# Side-chain changes in a minibinder against an Actinomycetota response regulator

The starting design is a 65-residue helical minibinder that lays its first and third helices against a response regulator from Actinomycetota. None of the binders here was made or assayed, so structures and outcomes alike are predictions.

Target sequence, possibly a single domain of the protein: MPRILLAEDNRLNQLVAVGVLRNLACDVEIVDDGAKAVEACLRDQFDAVLMDIMMPVMDGYEATARIRAGQEAAGLARTPIIGLSARAMDGDREVALNAGLDDYLTKPLREEQLRAAFQTWIPTPAEDEVLGPQPAAGALDITVDLTGRGLG

Starting design: SEREEREFKEIVEMIERLLKEEATEEDALALLRKIRESKNYESFKDALEIVFEVMERRRKRARAR

Predicted structure:
Amino acid sequence: MPRILLAEDNRLNQLVAVGVLRNLACDVEIVDDGAKAVEACLRDQFDAVLMDIMMPVMDGYEATARIRAGQEAAGLARTPIIGLSARAMDGDREVALNAGLDDYLTKPLREEQLRAAFQTWIPTPAEDEVLGPQPAAGALDITVDLTGRGLG
Amino acid sequence: SEREEREFKEIVEMIERLLKEEATEEDALALLRKIRESKNYESFKDALEIVFEVMERRRKRARAR
């Protein structure tokens, strides 16, 4: 079951998103500001983060940047972070990509858009041939996946 | 305003009851009427559509069992 972090401060948006995510068979943890999102991502490994951009205390852009820096500094895997916006054109797309977001969805969250985003960003385990133990060197070769899907 | 905040809380509480299966179809229709009479109709419309989609898919799964 995918573990999803939802960073969202509006209670209505929380309830709607949780309803959709549970229908997608996801485990959901909710935080209500960006600082708590940073703490959660450095404490636990989530399969994806749904990051509201407009939050009190720390907005989603700053939270994303801190998660990226903290995970890199701690040697943790990069977590897919999907930004949430009230309008498709609310934020500067280049600012979002520079902050480290992988994708961007418009609120309110609908099942089909979430399903498509999760299919893109939460890898299905591939049946790769086993090459024996390779403790560190092979984990980051994703050259094909970087050619156009996350940078638009 | 105080009236808008009270209305928001009431609608959120009813939506929570719907998602927990603690409300009936009659309650859902009453909520729809309340939202349509609200000055905040546009703010709630999309959210309510999603709630009904969530519940309908849950019912389809229950019937398939």
């Amino acid at each position: 079951m995918p573990r999803i972090l939802l960073a969202e401060d509006n209670r209505l948006n929380q309830l709607v998103a949780v309803g959709v995510l549970r229908n997608l068979a996801c485990d959901v943890e909710i935080v209500d500001d960006g600082a708590k999102a940073v703490e959660a991502c450095l404490r636990d490994q989530f399969d994806a983060v749904l990051m509201d951009i407009m939050m009190p205390v720390m907005d989603g852009y700053e939270a994303t940047a801190r998660i990226r820096a903290g995970q890199e500094a701690a040697g943790l895997a990069r977590t897919p972070i999907i930004g949430l916006s009230a309008r498709a054109m609310d934020g500067d797309r280049e600012v979002a990509l520079n902050a480290g977001l992988d994708d961007y969805l418009t609120k309110p969250l609908r099942e089909e858009q979430l399903r498509a985003a999760f299919q893109t960003w939460i890898p299905t385990p591939a049946e790769d041939e086993v090459l024996g133990p390779q403790p560190a060197a092979g984990a980051l070769d994703i050259t094909v996946d970087l050619t156009g899907r996350g940078l638009g | 305003s105080e009236r808008e905040e009270r209305e928001f809380k009431e609608i959120v509480e009813m939506i929570e009851r719907l998602l927990k299966e603690e409300a009936t179809e009659e309650d859902a229709l009453a909520l729809l009427r309340k939202i349509r009479e609200s000055k905040n109709y546009e703010s709630f419309k999309d959210a309510l559509e999603i709630v009904f989609e969530v519940m309908e898919r849950r019912r389809k799964r229950a019937r398939a069992r």

From helix 1, binder F8, V12, E16 and L19 cover a helical stretch of the target comprising R11, L12 and L15. Binder F44 and A47 close in on target L12 from helix 3. Further along that helix, I50 sits among target V16, P108 and R110, and binder V54 lies over target G19 and V20. Polar contacts surround this largely hydrophobic center: binder E49 and E53 pair with target R110, binder R57 pairs with target E111 and E112, and binder R61 hydrogen-bonds to target N23.

Every change is in the binder, and each mutant is built on, and compared with, the best design so far.

## 1. I50P

I50P is inferior to the starting design by the score. The isoleucine rests against target V16, P108 and R110, whereas the mutant cannot be placed reliably. Proline lacks the amide hydrogen that helical hydrogen bonding needs, so it probably distorts helix 3 as well as altering the packing.

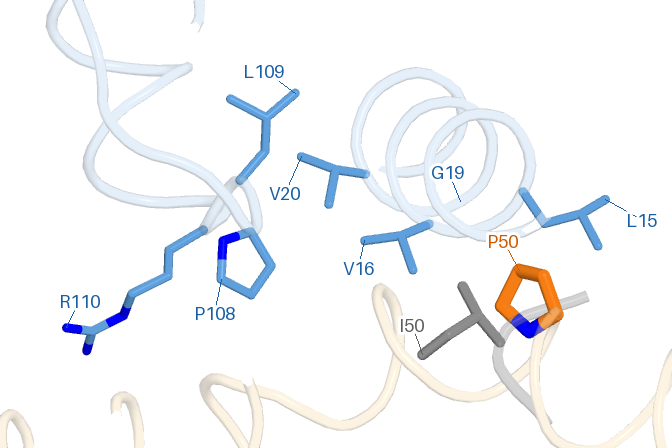
I50P near target V16, P108 and R110, with the old side chain gray, the new one orange and target residues blue. Dashes in these pictures mark polar contacts in a single prediction; a bond that most other predictions lack is treated as absent in the text.

## 2. A47G

A47G is predicted to be damaging. The alanine's methyl group touches target L12, and without it no dependable complex emerges. Glycine likely costs both that contact and some helix stability.

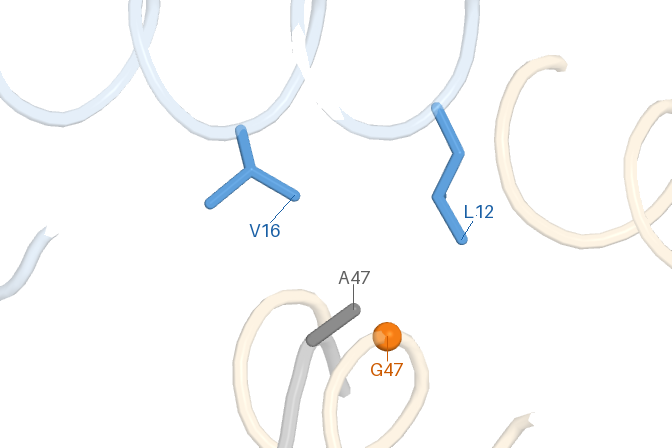
A47G laid onto the earlier pose, beside target L12 and V16.

## 3. I15M+I50W

By the score, I15M+I50W is inferior. Binder I15 only grazes target L12, while binder I50 is well engaged, and the mutant's position is uncertain. Tryptophan may be too bulky for the space by target V16 and P108, though the methionine could also contribute.

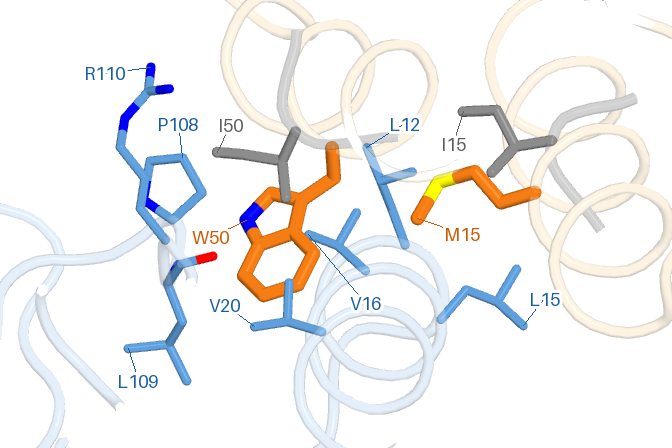
I15M+I50W on the earlier pose, with target L12, L15, V16, P108 and R110.

## 4. L19E+R61A

The prediction for L19E+R61A is that it is damaging. It removes both the leucine lying against target L15 and the arginine bonded to target N23, leaving no clear binding mode. Either loss could be responsible.

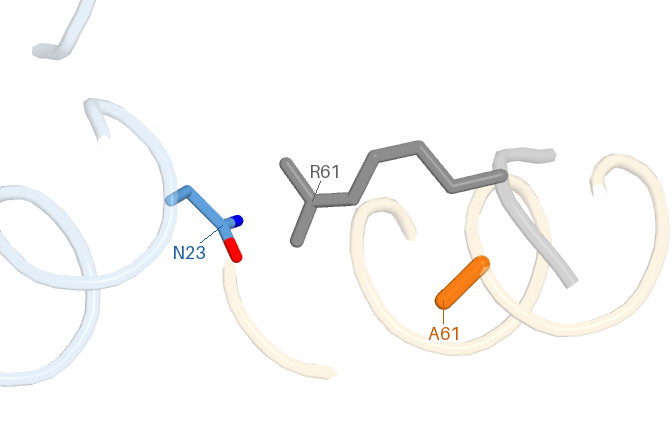
R61A overlaid on the earlier pose, next to target N23.

## 5. R57K

R57K is superior by the score and becomes the best design so far. The arginine forms salt bridges with target E111 and E112 but also approaches the positive target R115. Lysine keeps the packing and salt bridge with E111, gives up E112 and avoids R115, while binder R58 gains a hydrogen bond to target N23. In this background, less repulsion and the new bond may outweigh the lost bridge.

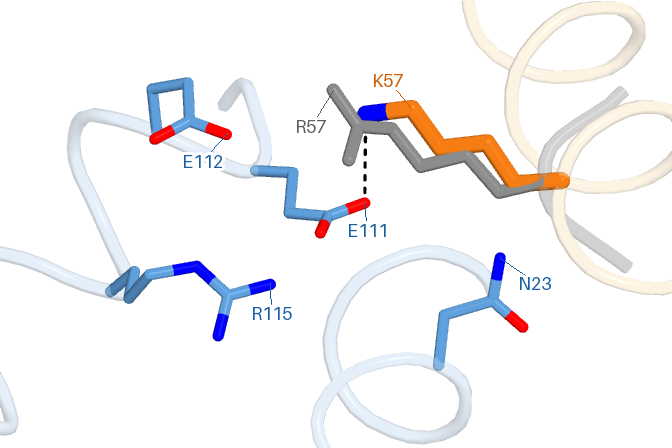
R57K among target N23, E111, E112 and R115.

## 6. L19E

On its own, L19E is predicted to be severely damaging. The leucine pairing with target L15 is gone, and the binder has no settled position. Glutamate presumably pays a high price for shedding water against a hydrocarbon side chain.

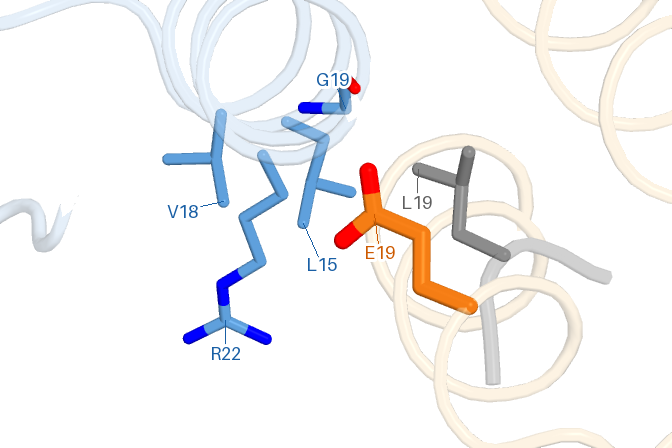
L19E on the earlier pose, near target L15, V18, G19 and R22.

## 7. L19K+R58M

L19K+R58M is far inferior by the score. Lysine brings a charge to the contact with target L15, and methionine cannot replace the arginine's hydrogen bond to target N23. No reliable complex results, and the two effects cannot be separated.

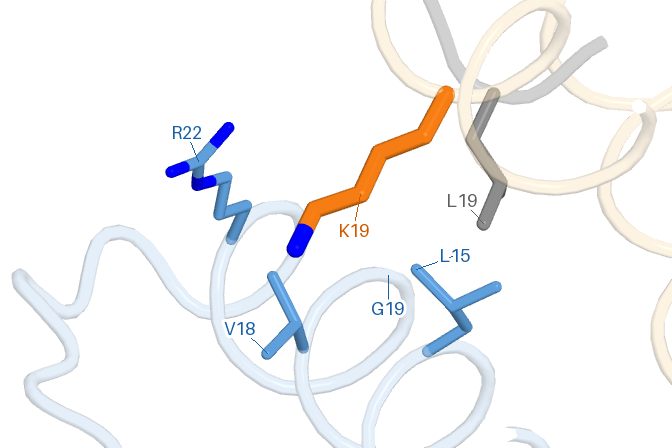
L19K on the earlier pose, near target L15, V18, G19 and R22.

## 8. L19F

L19F is predicted to be highly damaging. Phenylalanine is hydrophobic, like the leucine that meets target L15, yet the mutant does not dock convincingly. That suggests the site selects for size and shape too.

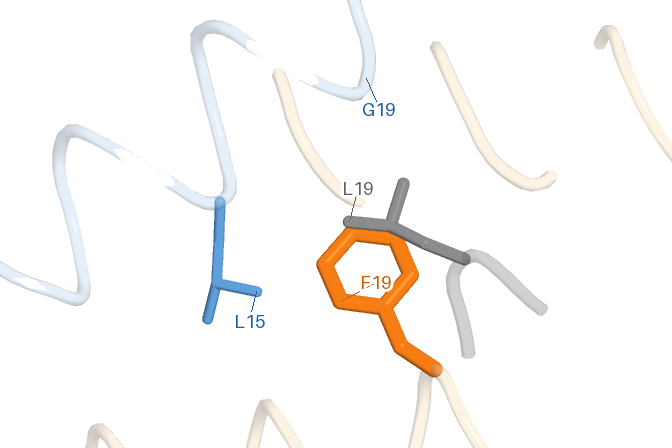
L19F beside target L15 and G19.

## 9. I50E

By the score, I50E is greatly inferior. One might expect glutamate to pair with target R110, but the binder loses its defined placement. The isoleucine also contacts target V16 and P108, nonpolar neighbors that probably suit a carboxylate poorly.

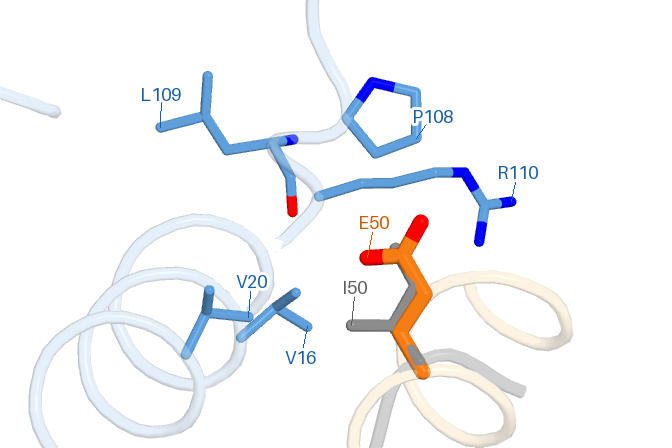
I50E laid onto the earlier pose, among target V16, V20, P108 and R110.

## 10. R61Q

R61Q is predicted to be tolerated, with no real gain, and is not kept. In this background the arginine only brushes target N23, as does the glutamine, so there seems little to lose. The binder shifts and its L32 meets target L146, without evident benefit.

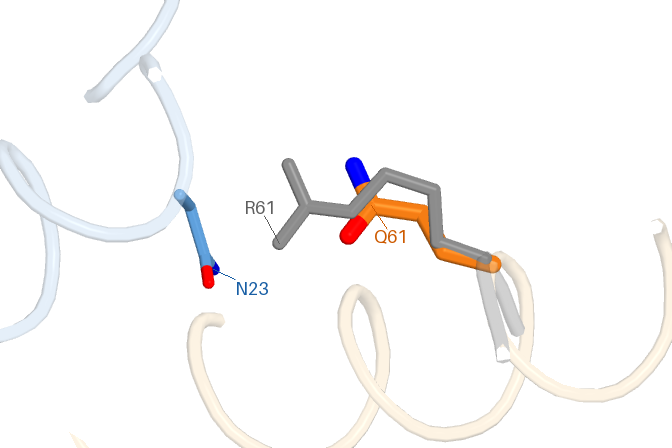
R61Q beside target N23, with the old binder laid onto the new pose.

## 11. I50R+R61H

The double change I50R+R61H is far inferior by the score, and its placement is unresolved. Binder R61 has only a glancing contact with target N23 to lose, while position 50 would put a long, charged side chain by target V16, P108 and R110. The latter looks the likelier cause, although this mutant does not isolate it.

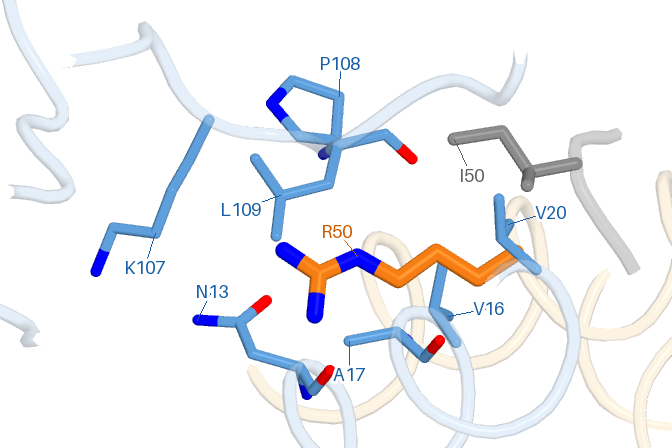
I50R on the earlier pose, with target V16, V20, P108 and L109.

## 12. I50V

I50V is predicted to be advantageous and joins R57K in the best design so far. Valine touches the same target residues as isoleucine: V16, P108 and R110. The contacts therefore do not explain the gain, though a β-branched side chain one carbon smaller may fit more comfortably.

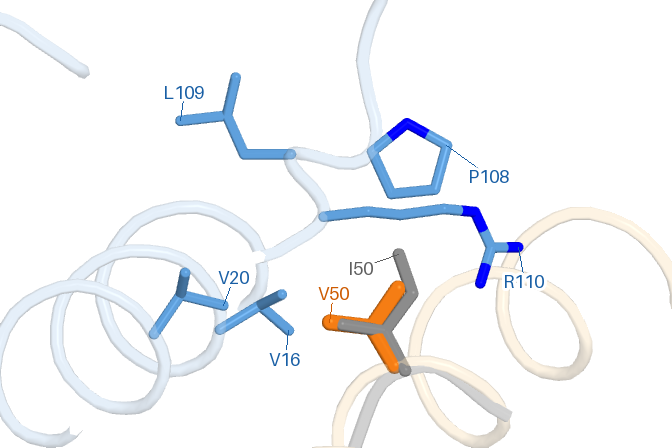
I50V among target V16, P108 and R110, with the old binder laid onto the new pose.

## 13. D46I+A47S

D46I+A47S is about level by the score and is not carried forward. Isoleucine takes over the aspartate's contact with target P108, and serine the alanine's with target L12. Binder F8 gains target N10 and binder I15 settles against target L12, but binder E49 loses its salt bridge to target R110. These differences may roughly cancel.

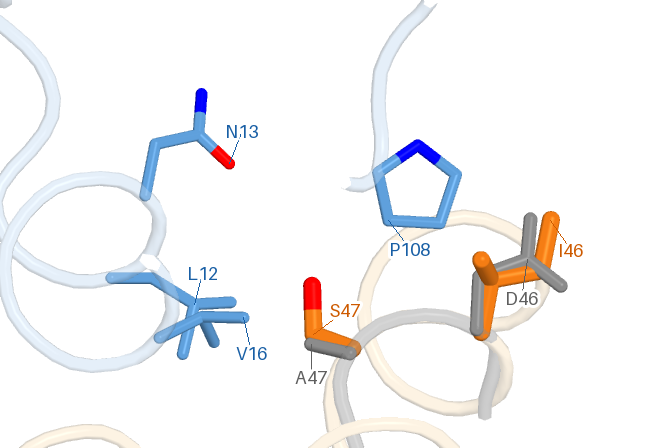
D46I+A47S beside target L12, N13, V16 and P108.

## 14. V50F+R61Y

V50F+R61Y is predicted to be very damaging, and no trustworthy arrangement is found. Phenylalanine may overfill the valine's place by target V16 and P108. Meanwhile, tyrosine replaces an arginine that now bonds to the backbone of target N23 and pairs with target E111, albeit near target R115. Both changes could matter.

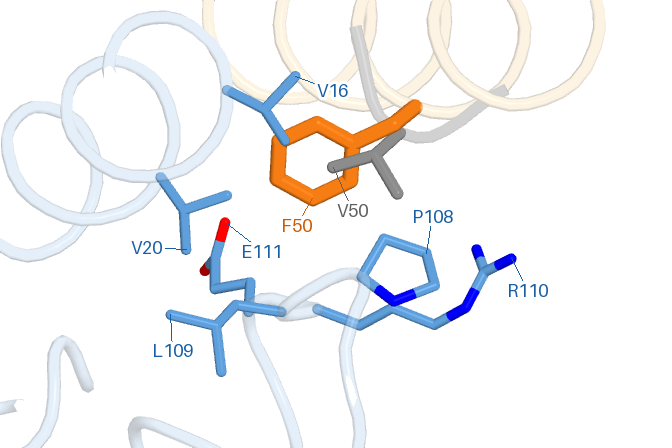
V50F on the earlier pose, surrounded by target V16, V20, P108 and R110.

## 15. R58V

R58V is markedly inferior by the score. The arginine hydrogen-bonds to target N23 despite lying near the like-charged target R22. Valine removes that repulsion, yet the binder no longer has a clear seat. Loss of the hydrogen bond, perhaps with valine's weaker helix preference, is a plausible reason.

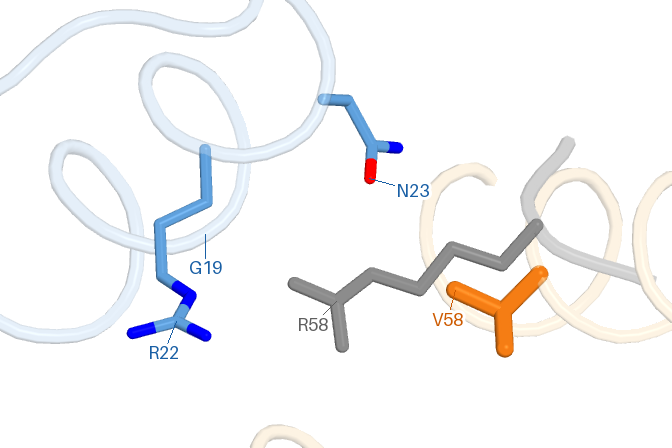
R58V overlaid on the earlier pose, near target G19, R22 and N23.

## 16. K57R

The reversion K57R is predicted to be tolerated, making little difference, so lysine stays. Here lysine bridges to target E111 and E112, whereas arginine keeps only E111 and again approaches target R115. Those contacts look poorer than the outcome implies, and lysine's earlier advantage seems to depend on the background.

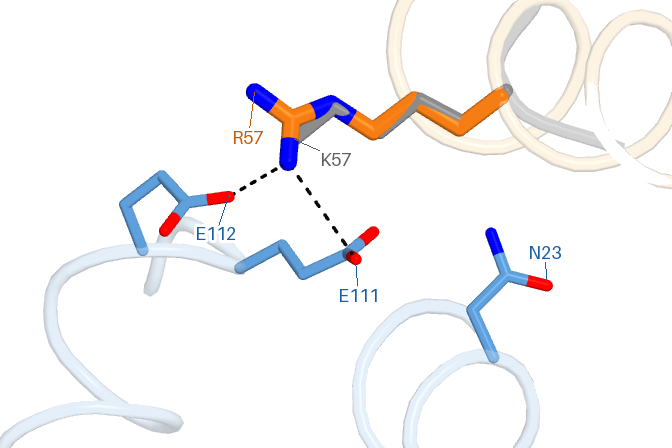
K57R with target N23, E111 and E112.

## 17. L19S

L19S is far inferior by the score. The complex becomes ill-defined, probably because serine is too short and polar to cover target L15. Along with the glutamate and phenylalanine mutants, this points to a need for leucine's particular fit.

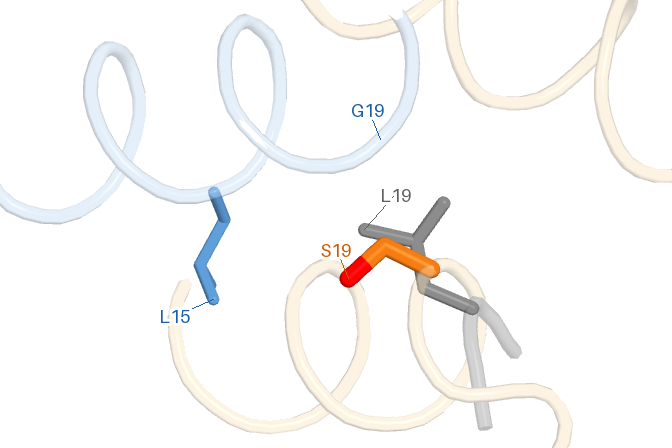
L19S on the earlier pose, beside target L15 and G19.

## 18. I11M+R65Q

I11M+R65Q is predicted to be strongly advantageous, and both changes are kept. Binder I11 has no consistent target contact, but methionine reaches from helix 1 to target L12. Nearby, binder F8 gains target N10 and binder I15 engages target L12 and L15, while the bridge from binder E49 to target R110 is lost. Position 65, at the binder's C-terminus, makes no lasting contact with either side chain. Fuller packing along helix 1 is an attractive explanation, but neither change is tested alone.

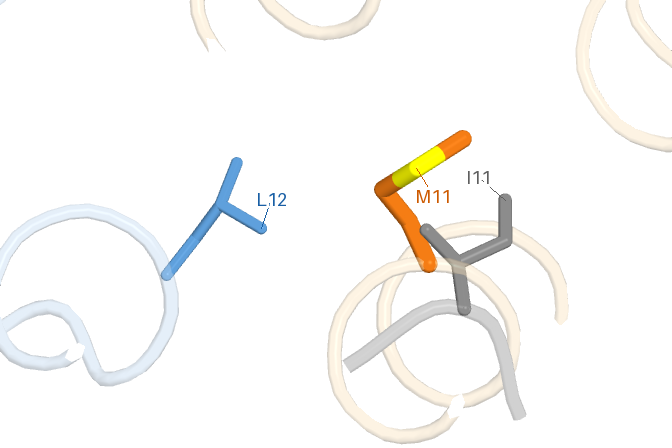
I11M next to target L12.

## The best design and what the target wants

The overall best is I11M+I50V+R57K+R65Q, far superior to the start by the score and with a confidently predicted interface.

Final design: SEREEREFKEMVEMIERLLKEEATEEDALALLRKIRESKNYESFKDALEVVFEVMEKRRKRARAQ

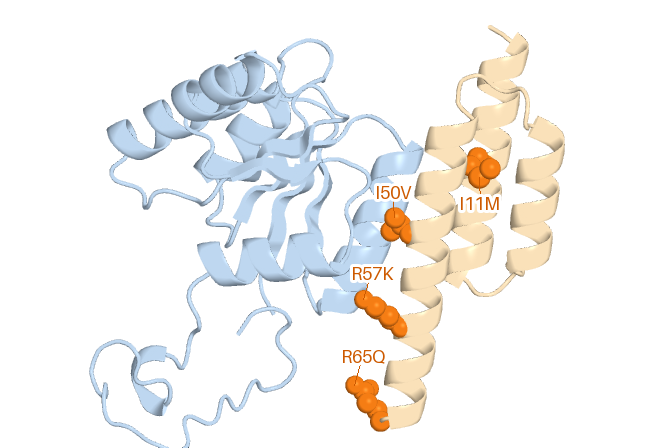
The whole final complex, with the target pale blue, the binder pale orange and side chains that differ from the start as orange spheres.

The predictions favor close hydrophobic coverage of target L12 and L15. Binder F8, M11, V12, I15, F44 and A47 gather around the first, and binder I15, E16 and L19 around the second. Position 19 does best as leucine, since every mutant with a charged, aromatic or small polar replacement fares worse. At binder position 47, alanine works and serine is tolerated alongside D46I, but glycine is best avoided.

Against target V16, P108 and R110, the predictions favor a compact, branched hydrophobe at binder position 50, with valine ahead of isoleucine. Proline and glutamate are disfavored there, as are the double mutants carrying arginine or an aromatic ring. One helical turn along, binder V54 continues the nonpolar surface over target G19 and V20.

At the polar end, they favor keeping binder R58 to hydrogen-bond with target N23 and the backbone of target G19, and a positive side chain at binder position 57 facing target E111 and E112. Binder position 61 accepts glutamine in the background tested, and the salt bridge from binder E49 appears dispensable.